The binder covers a largely helical surface of a bacterial DUF721 domain-containing protein, running from the target's N-terminal loop across a band of hydrophobic side chains bordered by charged ones. The design is an 81-residue minibinder. All structures here are modelled, so every effect on binding is a prediction and none is a measurement.

Target sequence: MQPLRQGDILKRLRHAGIAGPVQASLVLDAFRLYVRSEFPEVTADECEPLFVRGTVLVVRSTNPALMQRLRDQEADITDYINRACGGQVERLQFRAN

Starting binder: HFFFDREEFRRLLEEARRIYGNNKFFRVFEEIYRLFKKQTHENGGYSEEEIEQILRFLFLILRYFFRHFPDERLREFFEDQ

Here is the predicted structure of the unmutated complex.
């Protein structure tokens, strides 16, 4: 029997009737945890993941220095998220609002 | 770098079980966790890295439950404060 992976776990939860976009919610939380660990002085108001569209995670931020640091770490961030959630996030996109 | 604390996860799960033991969705989560634990002992099962990946995923799922069924006794496990 093959060991459970993230996709198998999500399938079982969906079969049990757990509603909503569980995967997308977990992707956002994984991003929050990454930022919290790597940028502990950053508040939620300065940087907040908004939603996933296809392979793009959209992030609200108005801090140019933070945005540049996140862009520089994009590969590390997407690798972390995808390992944590079994997702396919490939890029970050930033918006002011 | 991120470190996942398995002992803290066990404490979280014990407390969540006390709070959500009658919740239908949490019971499904518990069935998944029991199967995962069984598979960690099987030949050809998980590497240590894979175990941590699945535990992190299960933690995120519990955080999702907390968002929908909040309880003050669990707040410390999910918020950095």

The binder's second helix lies along the target's N-terminal stretch, from Met1 to Ile18. Its third helix crosses that stretch too and reaches the target's Leu26, Asp29 and Cys85. Each step applies one or more swaps to the working design, the best so far, and is judged against it.

The first step is F2L/I32L/Y64V. The binder's Phe2 rests on the target's Leu33, Tyr34 and Tyr80, Ile32 on Ile9, Arg12 and Leu13, and Tyr64 on Val22 and Ser25. Think of this set as a predicted downgrade to binding. Leu32 keeps the same partners, Val64 shifts to the target's Ser25 and Leu26, and Leu2 finds no lasting contact. Shrinking both aromatics may cost buried surface, though no swap is isolated.

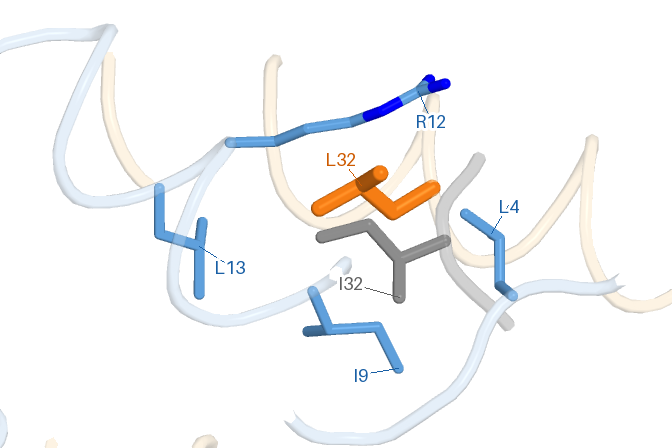
I32L near the target's Ile9, Arg12 and Leu13, with the old side chain gray, the new one orange and target residues blue. Only one of the repeated predictions is pictured each time, with dashes for its possible hydrogen bonds; the text goes by what most predictions agree on, which may be fewer bonds.

Next comes Q39S/R63H/Y64K. The binder's Gln39 hydrogen-bonds to the target backbone at Gln2 and Leu4, Arg63 forms a salt bridge with Asp29, and Tyr64 covers Val22 and Ser25. These swaps are expected to weaken the complex greatly. No reliable bound arrangement emerges; serine may be too short for the backbone bonds, and a mostly neutral histidine is a poor partner for aspartate.

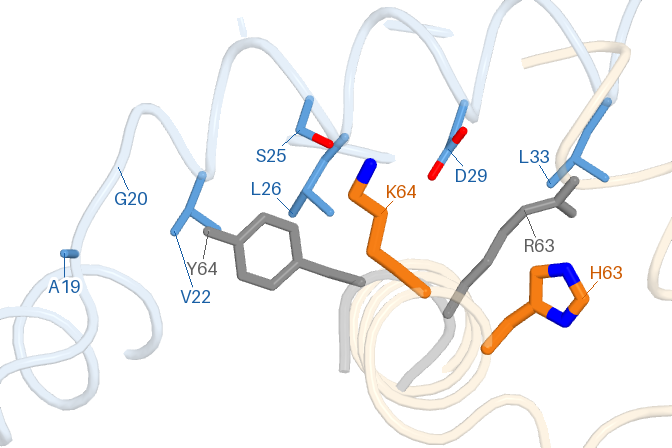
Y64K and R63H laid onto the earlier design's pose, near the target's Val22, Ser25 and Asp29.

I61L alters a third-helix residue that touches the target's Leu13. Were the binder to take it on, the predicted result would be an improvement in binding. Leu61 keeps Leu13 and adds the target's Leu26, which the binder's Leu60 now also meets. Leucine branches farther from the backbone than isoleucine, which probably suits both the helix and the space between these target leucines. The working design now carries I61L.

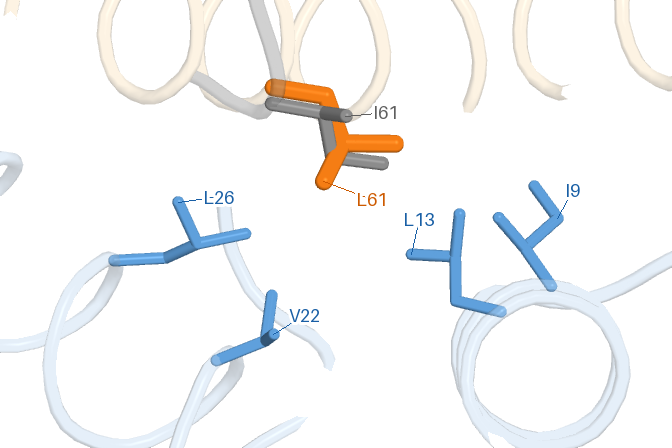
I61L with the target's Leu13 and Leu26.

In Q39A/I54T/F57Y, the binder's Gln39 starts out bonded to the target backbone, Ile54 lies against Arg5 and Gln6, and Phe57 sits among Gln6, Ile9, Leu10, Leu26 and Cys85. This variant is a drop, predicted to bind far worse. Its placement on the target is uncertain. Alanine cannot make the side-chain hydrogen bonds, and the other swaps bring hydroxyls into nonpolar packing, so several causes are plausible.

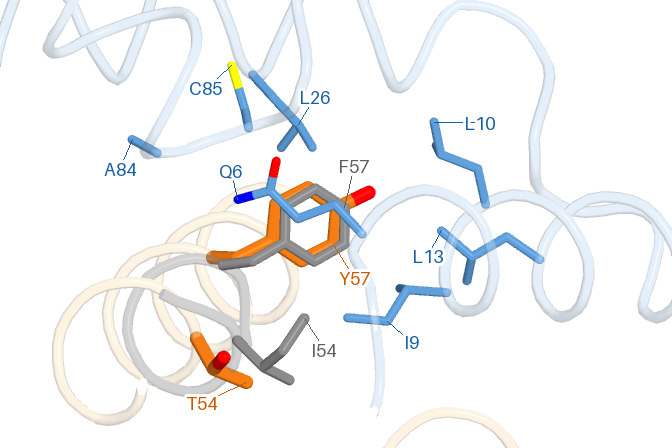
F57Y and I54T near the target's Gln6, Ile9, Leu26 and Cys85.

I54T is then tried alone, at the isoleucine beside the target's Arg5 and Gln6. Think of it as a downgrade to modelled binding. Thr54 only grazes the target's Leu4, and the binder's Tyr46 stops packing against that residue. Threonine is smaller and more polar, and likely leaves the site underfilled. The loss is milder than in the previous step, suggesting that the accompanying swaps mattered there.

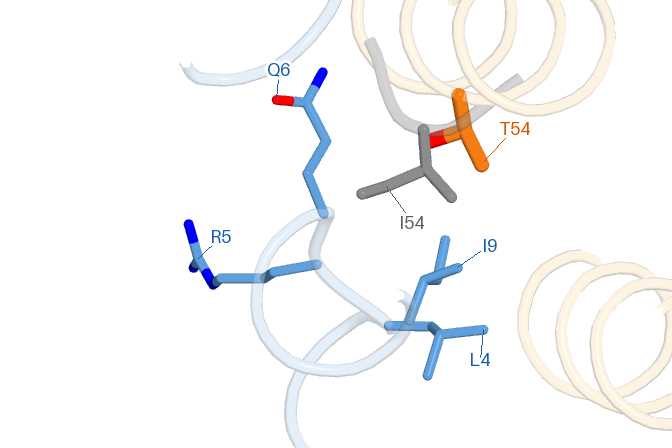
I54T beside the target's Leu4, Arg5 and Gln6.

Q53L/F57Y/R67N changes the binder's Gln53, hydrogen-bonded to the target's Arg5, Phe57 in its hydrophobic pocket, and Arg67, paired with Asp29 but near the like-charged Arg32. The set is expected to weaken the complex. Leu53 meets the target's Arg83, Tyr57 loses Leu10 but bonds to the Gln6 backbone, and Asn67 makes no stable contact. Tyrosine can evidently be accommodated, but the new contacts may not repay the lost salt bridge.

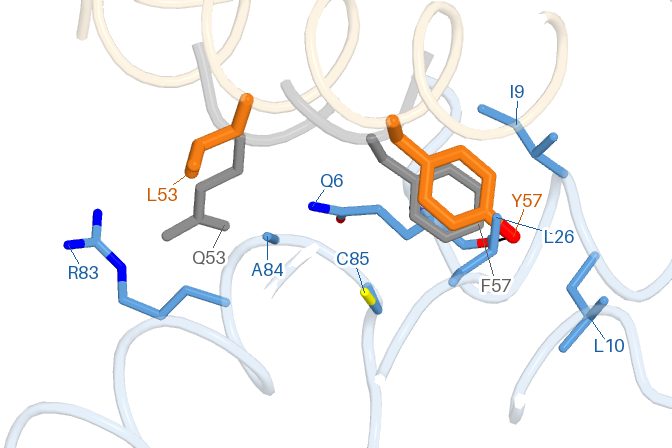
F57Y and Q53L among the target's Gln6, Leu10, Leu26 and Arg83.

The next step is F2I/Q39N/E50Q. The binder's Phe2 contacts the target's Tyr80, Gln39 holds the N-terminal backbone, and Glu50 brushes Arg5. With these swaps, the predicted result would be a large loss of binding. Ile2 reaches the target's Leu33 and Tyr80, while Gln50 and Asn39 make only glancing contact. Asparagine keeps the amide but is one carbon shorter, and the missing backbone bonds are a likely contributor.

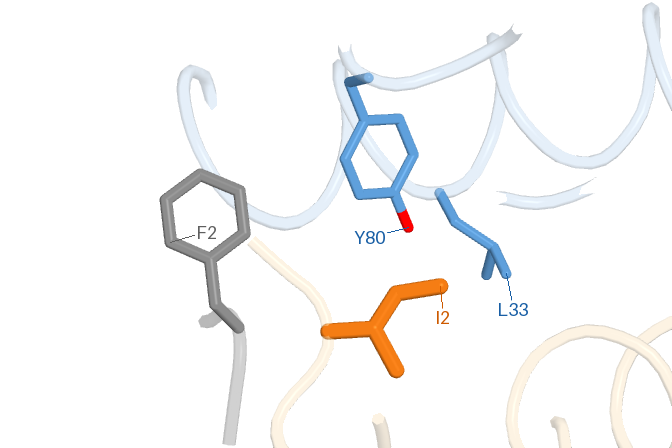
F2I near the target's Leu33 and Tyr80, with the old binder laid onto the new pose.

L61Y replaces the leucine that spans the target's Leu13 and Leu26. The variant is a drop, with much poorer predicted binding. Tyr61 keeps Leu13 but trades Leu26 for the target's Ile18. Taken with I61L, this suggests a site sized for leucine, where a bulky ring with a polar tip has to point elsewhere.

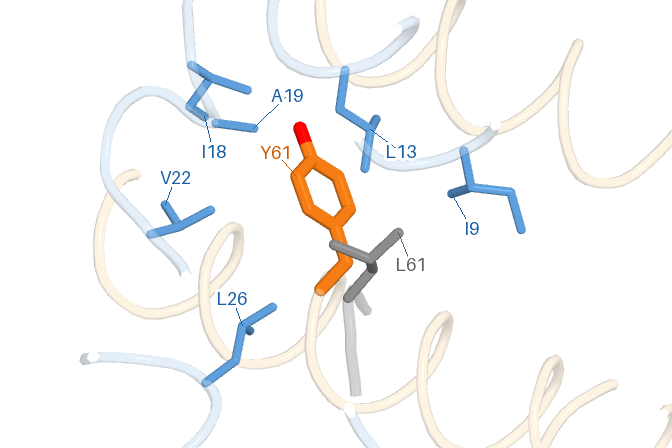
L61Y among the target's Leu13, Ile18 and Leu26.

F2Y/Y46A/L60V involves the binder's Phe2, on the target's Tyr80, Leu60, on Leu26, and Tyr46, which lies on Pro3 and Leu4 and bonds to the Leu4 backbone. Think of it as a major predicted downgrade. The variant has no dependable docked position. Alanine gives up both the ring and the hydroxyl, and valine has less reach and favors helices less than leucine; either could contribute.

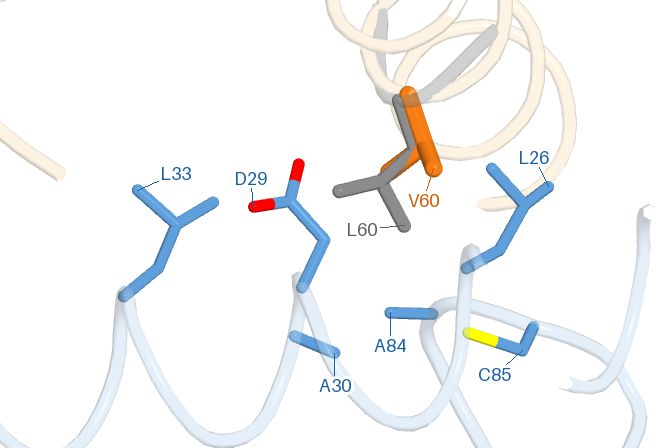
L60V laid onto the earlier design's pose, near the target's Leu26, Asp29 and Ala30.

I32Y/F57M/L60I acts on the hydrophobic center, where the binder's Ile32 meets the target's Ile9, Arg12 and Leu13, and Phe57 and Leu60 share Leu26. It is expected to weaken the complex severely. The modelling cannot place this variant with confidence. All the replacements remain largely hydrophobic, which suggests that shape matters here as well as polarity.

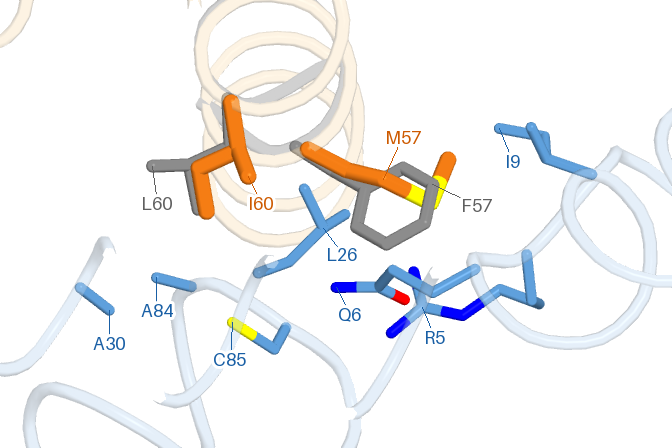
F57M and L60I laid onto the earlier design's pose, near the target's Ile9, Leu26 and Cys85.

Q39F/R67W/E79W puts aromatics in place of the binder's Gln39, bonded to the target backbone, Arg67, paired with Asp29, and Glu79, which skims Arg36. Were the binder to adopt them, predicted binding would fall steeply. Phe39 lies on the target's Met1, Gln2 and Pro3, Trp67 on Asp29, and Trp79 on Arg36. Every ring finds a surface, but that packing apparently cannot replace the hydrogen bonds and salt bridge.

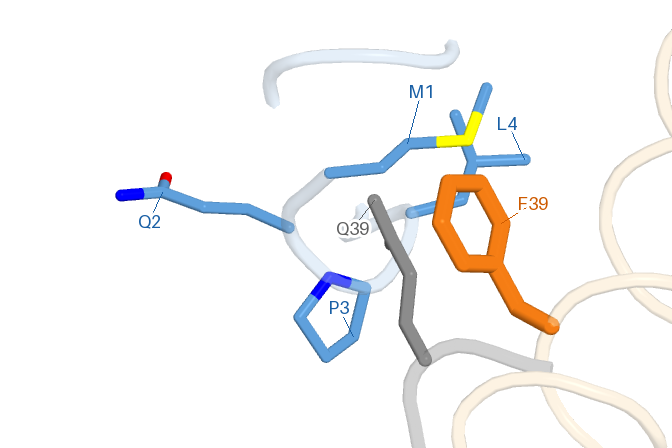
Q39F against the target's Met1, Gln2, Pro3 and Leu4.

L35E places a charge at a second-helix position touching the target's Met1 and Leu4. The prediction for this variant is no real gain and no real loss. Glu35 gives up Met1, keeps Leu4 and forms a salt bridge with the target's Arg12, plausibly an even exchange. The bond from the binder's Gln53 to Arg5 also disappears, so it seems dispensable. The working design keeps Leu35.

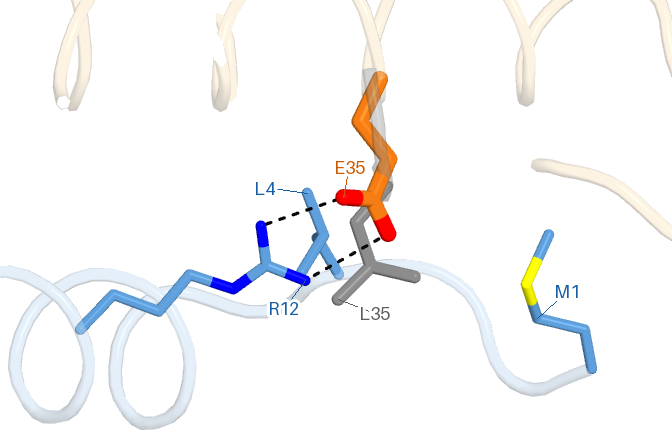
L35E with the target's Met1, Leu4 and Arg12.

I54R returns to the binder's isoleucine against the target's Arg5 and Gln6. Think of it as a severe downgrade in predicted binding. No convincing complex is obtained. A long, positive side chain may crowd the site and repel Arg5. Together with I54T, this points to a preference for a medium-sized nonpolar residue.

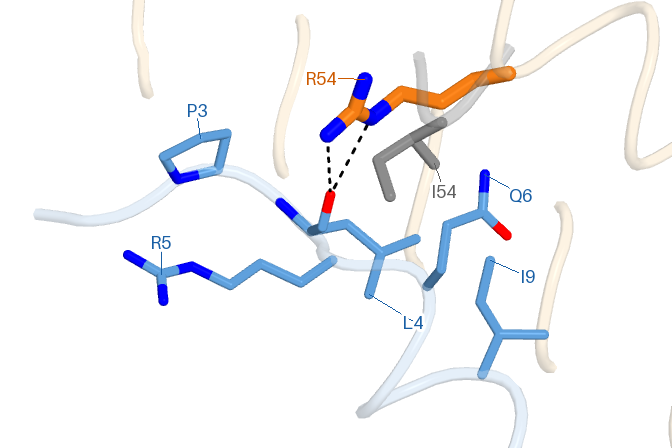
I54R near the target's Arg5, Gln6 and Ile9.

L35P revisits the leucine on the target's Met1 and Leu4. This swap is expected to weaken the complex sharply. Pro35 only brushes the target's Arg12, and the binder's Ile32 loses Leu13. Since glutamate is tolerated here, the likely problem is that proline, lacking a backbone amide hydrogen, distorts the second helix.

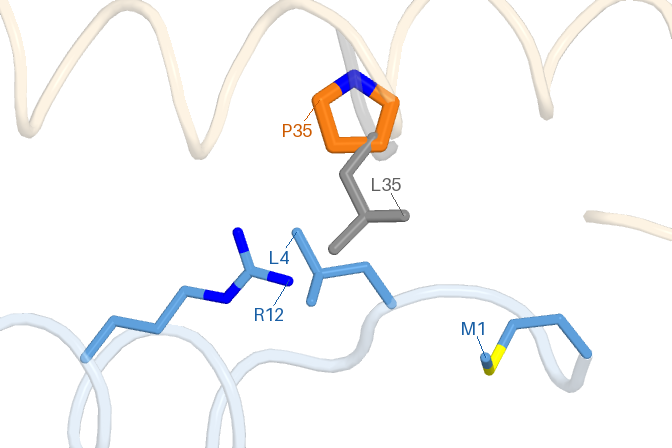
L35P near the target's Met1, Leu4 and Arg12.

In I32V/G45R/R63P, the binder's Ile32 contacts the target's Ile9, Arg12 and Leu13, Gly45 lies just within reach of Pro3, and Arg63 pairs with Asp29. Taking on these swaps would bring a heavy loss of modelled binding. The bound position is left unresolved. Proline removes a salt bridge and may bend the third helix, although the smaller valine or the loss of a flexible loop glycine could also matter.

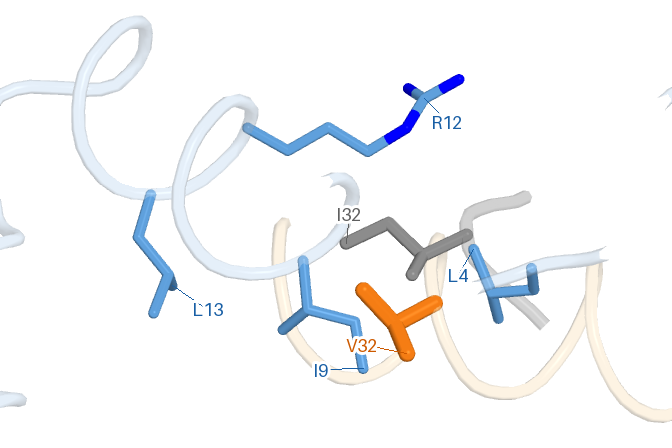
I32V beside the target's Ile9, Arg12 and Leu13.

F25P/Q39E/Y46E changes the binder's Phe25, on the target's Ile18, along with Gln39 and Tyr46, which both bond to the N-terminal backbone. The variant is a drop, computed to bind far worse. Pro25 still meets Ile18, but Glu39 scarcely reaches the target's Met1 and Gln2, and Glu46 has no lasting partner. A carboxylate cannot donate hydrogen bonds as an amide or hydroxyl does, which may explain why this end loosens.

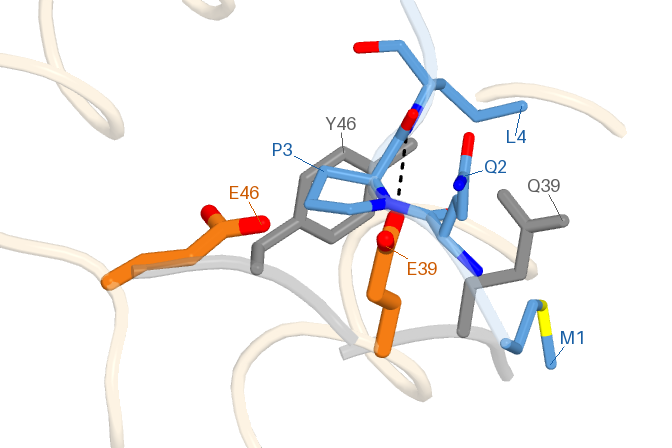
Q39E and Y46E near the target's Gln2, Pro3 and Leu4.

L58P alters a third-helix residue with only marginal contact to the target's Ile9. Think of it as a large predicted downgrade. The variant cannot be reliably positioned. So slight a contact does not explain the result; more probably, proline disrupts the binder's fold beside Phe57.

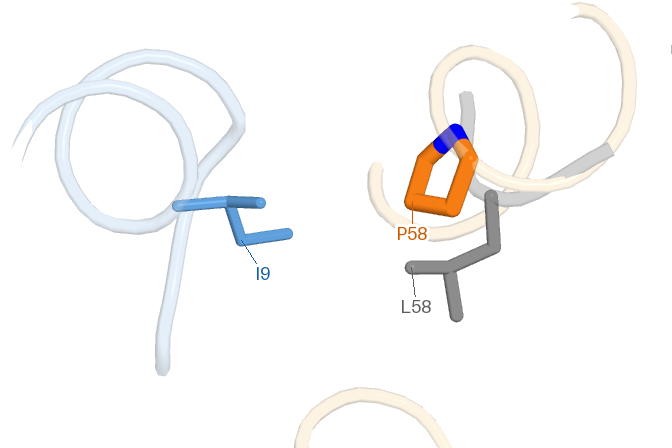
L58P laid onto the earlier design's pose, near the target's Ile9.

I51E/Q53R/R56F also lies in the third helix. The binder's Ile51 and Arg56 have no stable target contact, and Gln53 bonds to the target's Arg5. The set is expected to strengthen the complex. Phe56 settles on the target's Leu33, Tyr80 and Ala84, Arg53 lies along Gln6 and Arg83 despite the nearby positive Arg5, and Glu51 stays off the interface. The binder's Phe2 and Phe3 gain contacts too. Covering this hydrophobic patch is a plausible source of the gain, though R56F is not tested alone. All three swaps join the working design.

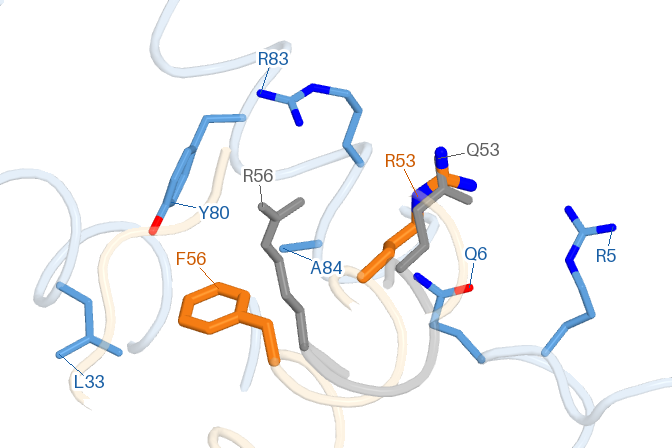
Q53R and R56F among the target's Arg5, Gln6, Leu33, Tyr80, Arg83 and Ala84.

F2T/L35Y/R67Q changes the binder's Phe2, now on the target's Tyr80, Arg83 and Ala84, Leu35, on Met1 and Leu4, and Arg67, paired with Asp29. Were the binder to take these on, the predicted result would be a loss of binding. Tyr35 keeps the same partners, but Thr2 has no steady ones and Gln67 hardly reaches Asp29. The lost aromatic packing and salt bridge are the likelier causes.

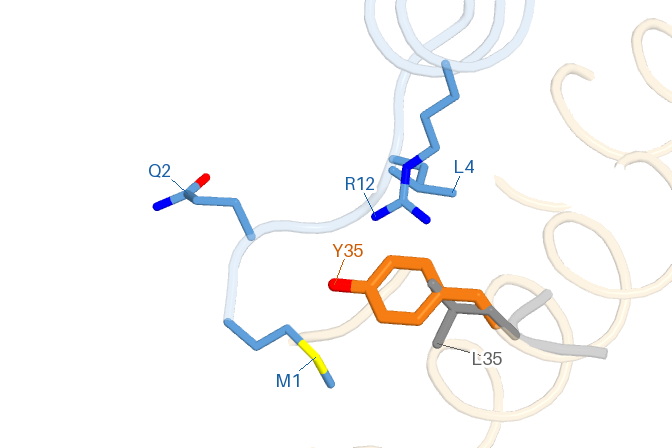
L35Y with the target's Met1, Leu4 and Arg12.

The best design overall carries I51E/Q53R/R56F/I61L. It is predicted to bind far better than the starting binder, and its interface is modelled with confidence.

Final binder: HFFFDREEFRRLLEEARRIYGNNKFFRVFEEIYRLFKKQTHENGGYSEEEEERILFFLFLLLRYFFRHFPDERLREFFEDQ

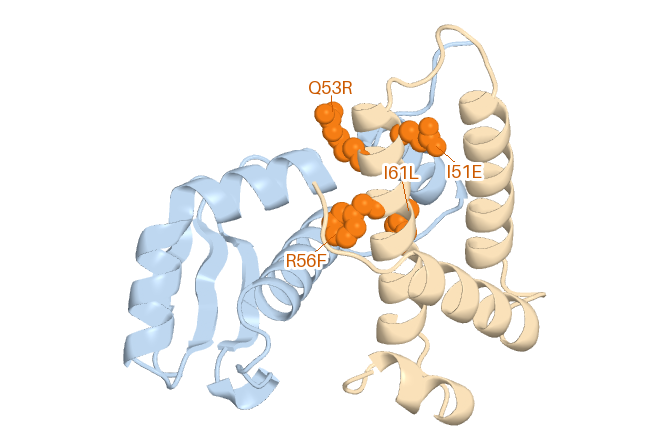
The whole final complex, with the target pale blue, the binder pale orange and the side chains that differ from the start as orange spheres.

The predictions favor a closely fitted hydrophobic center. Single swaps support leucine at binder position 61, between the target's Leu13 and Leu26, and isoleucine over threonine or arginine at 54. Combined swaps suggest keeping the binder's Ile32, Phe57, Leu60 and Tyr64, and covering the target's patch around Tyr80 and Ala84 with phenylalanines at 2 and 56.

At the edges, the predictions favor specific polar partners, again on evidence from combined swaps: the binder's Gln39 and Tyr46 for the target's N-terminal backbone, and Arg63 and Arg67 for its Asp29. Binder position 35 accepts either leucine or glutamate. The changes to avoid are prolines within the binder's helices, a bulky ring at 61, a small polar or positive residue at 54, and trading backbone hydrogen bonds or salt bridges for extra bulk.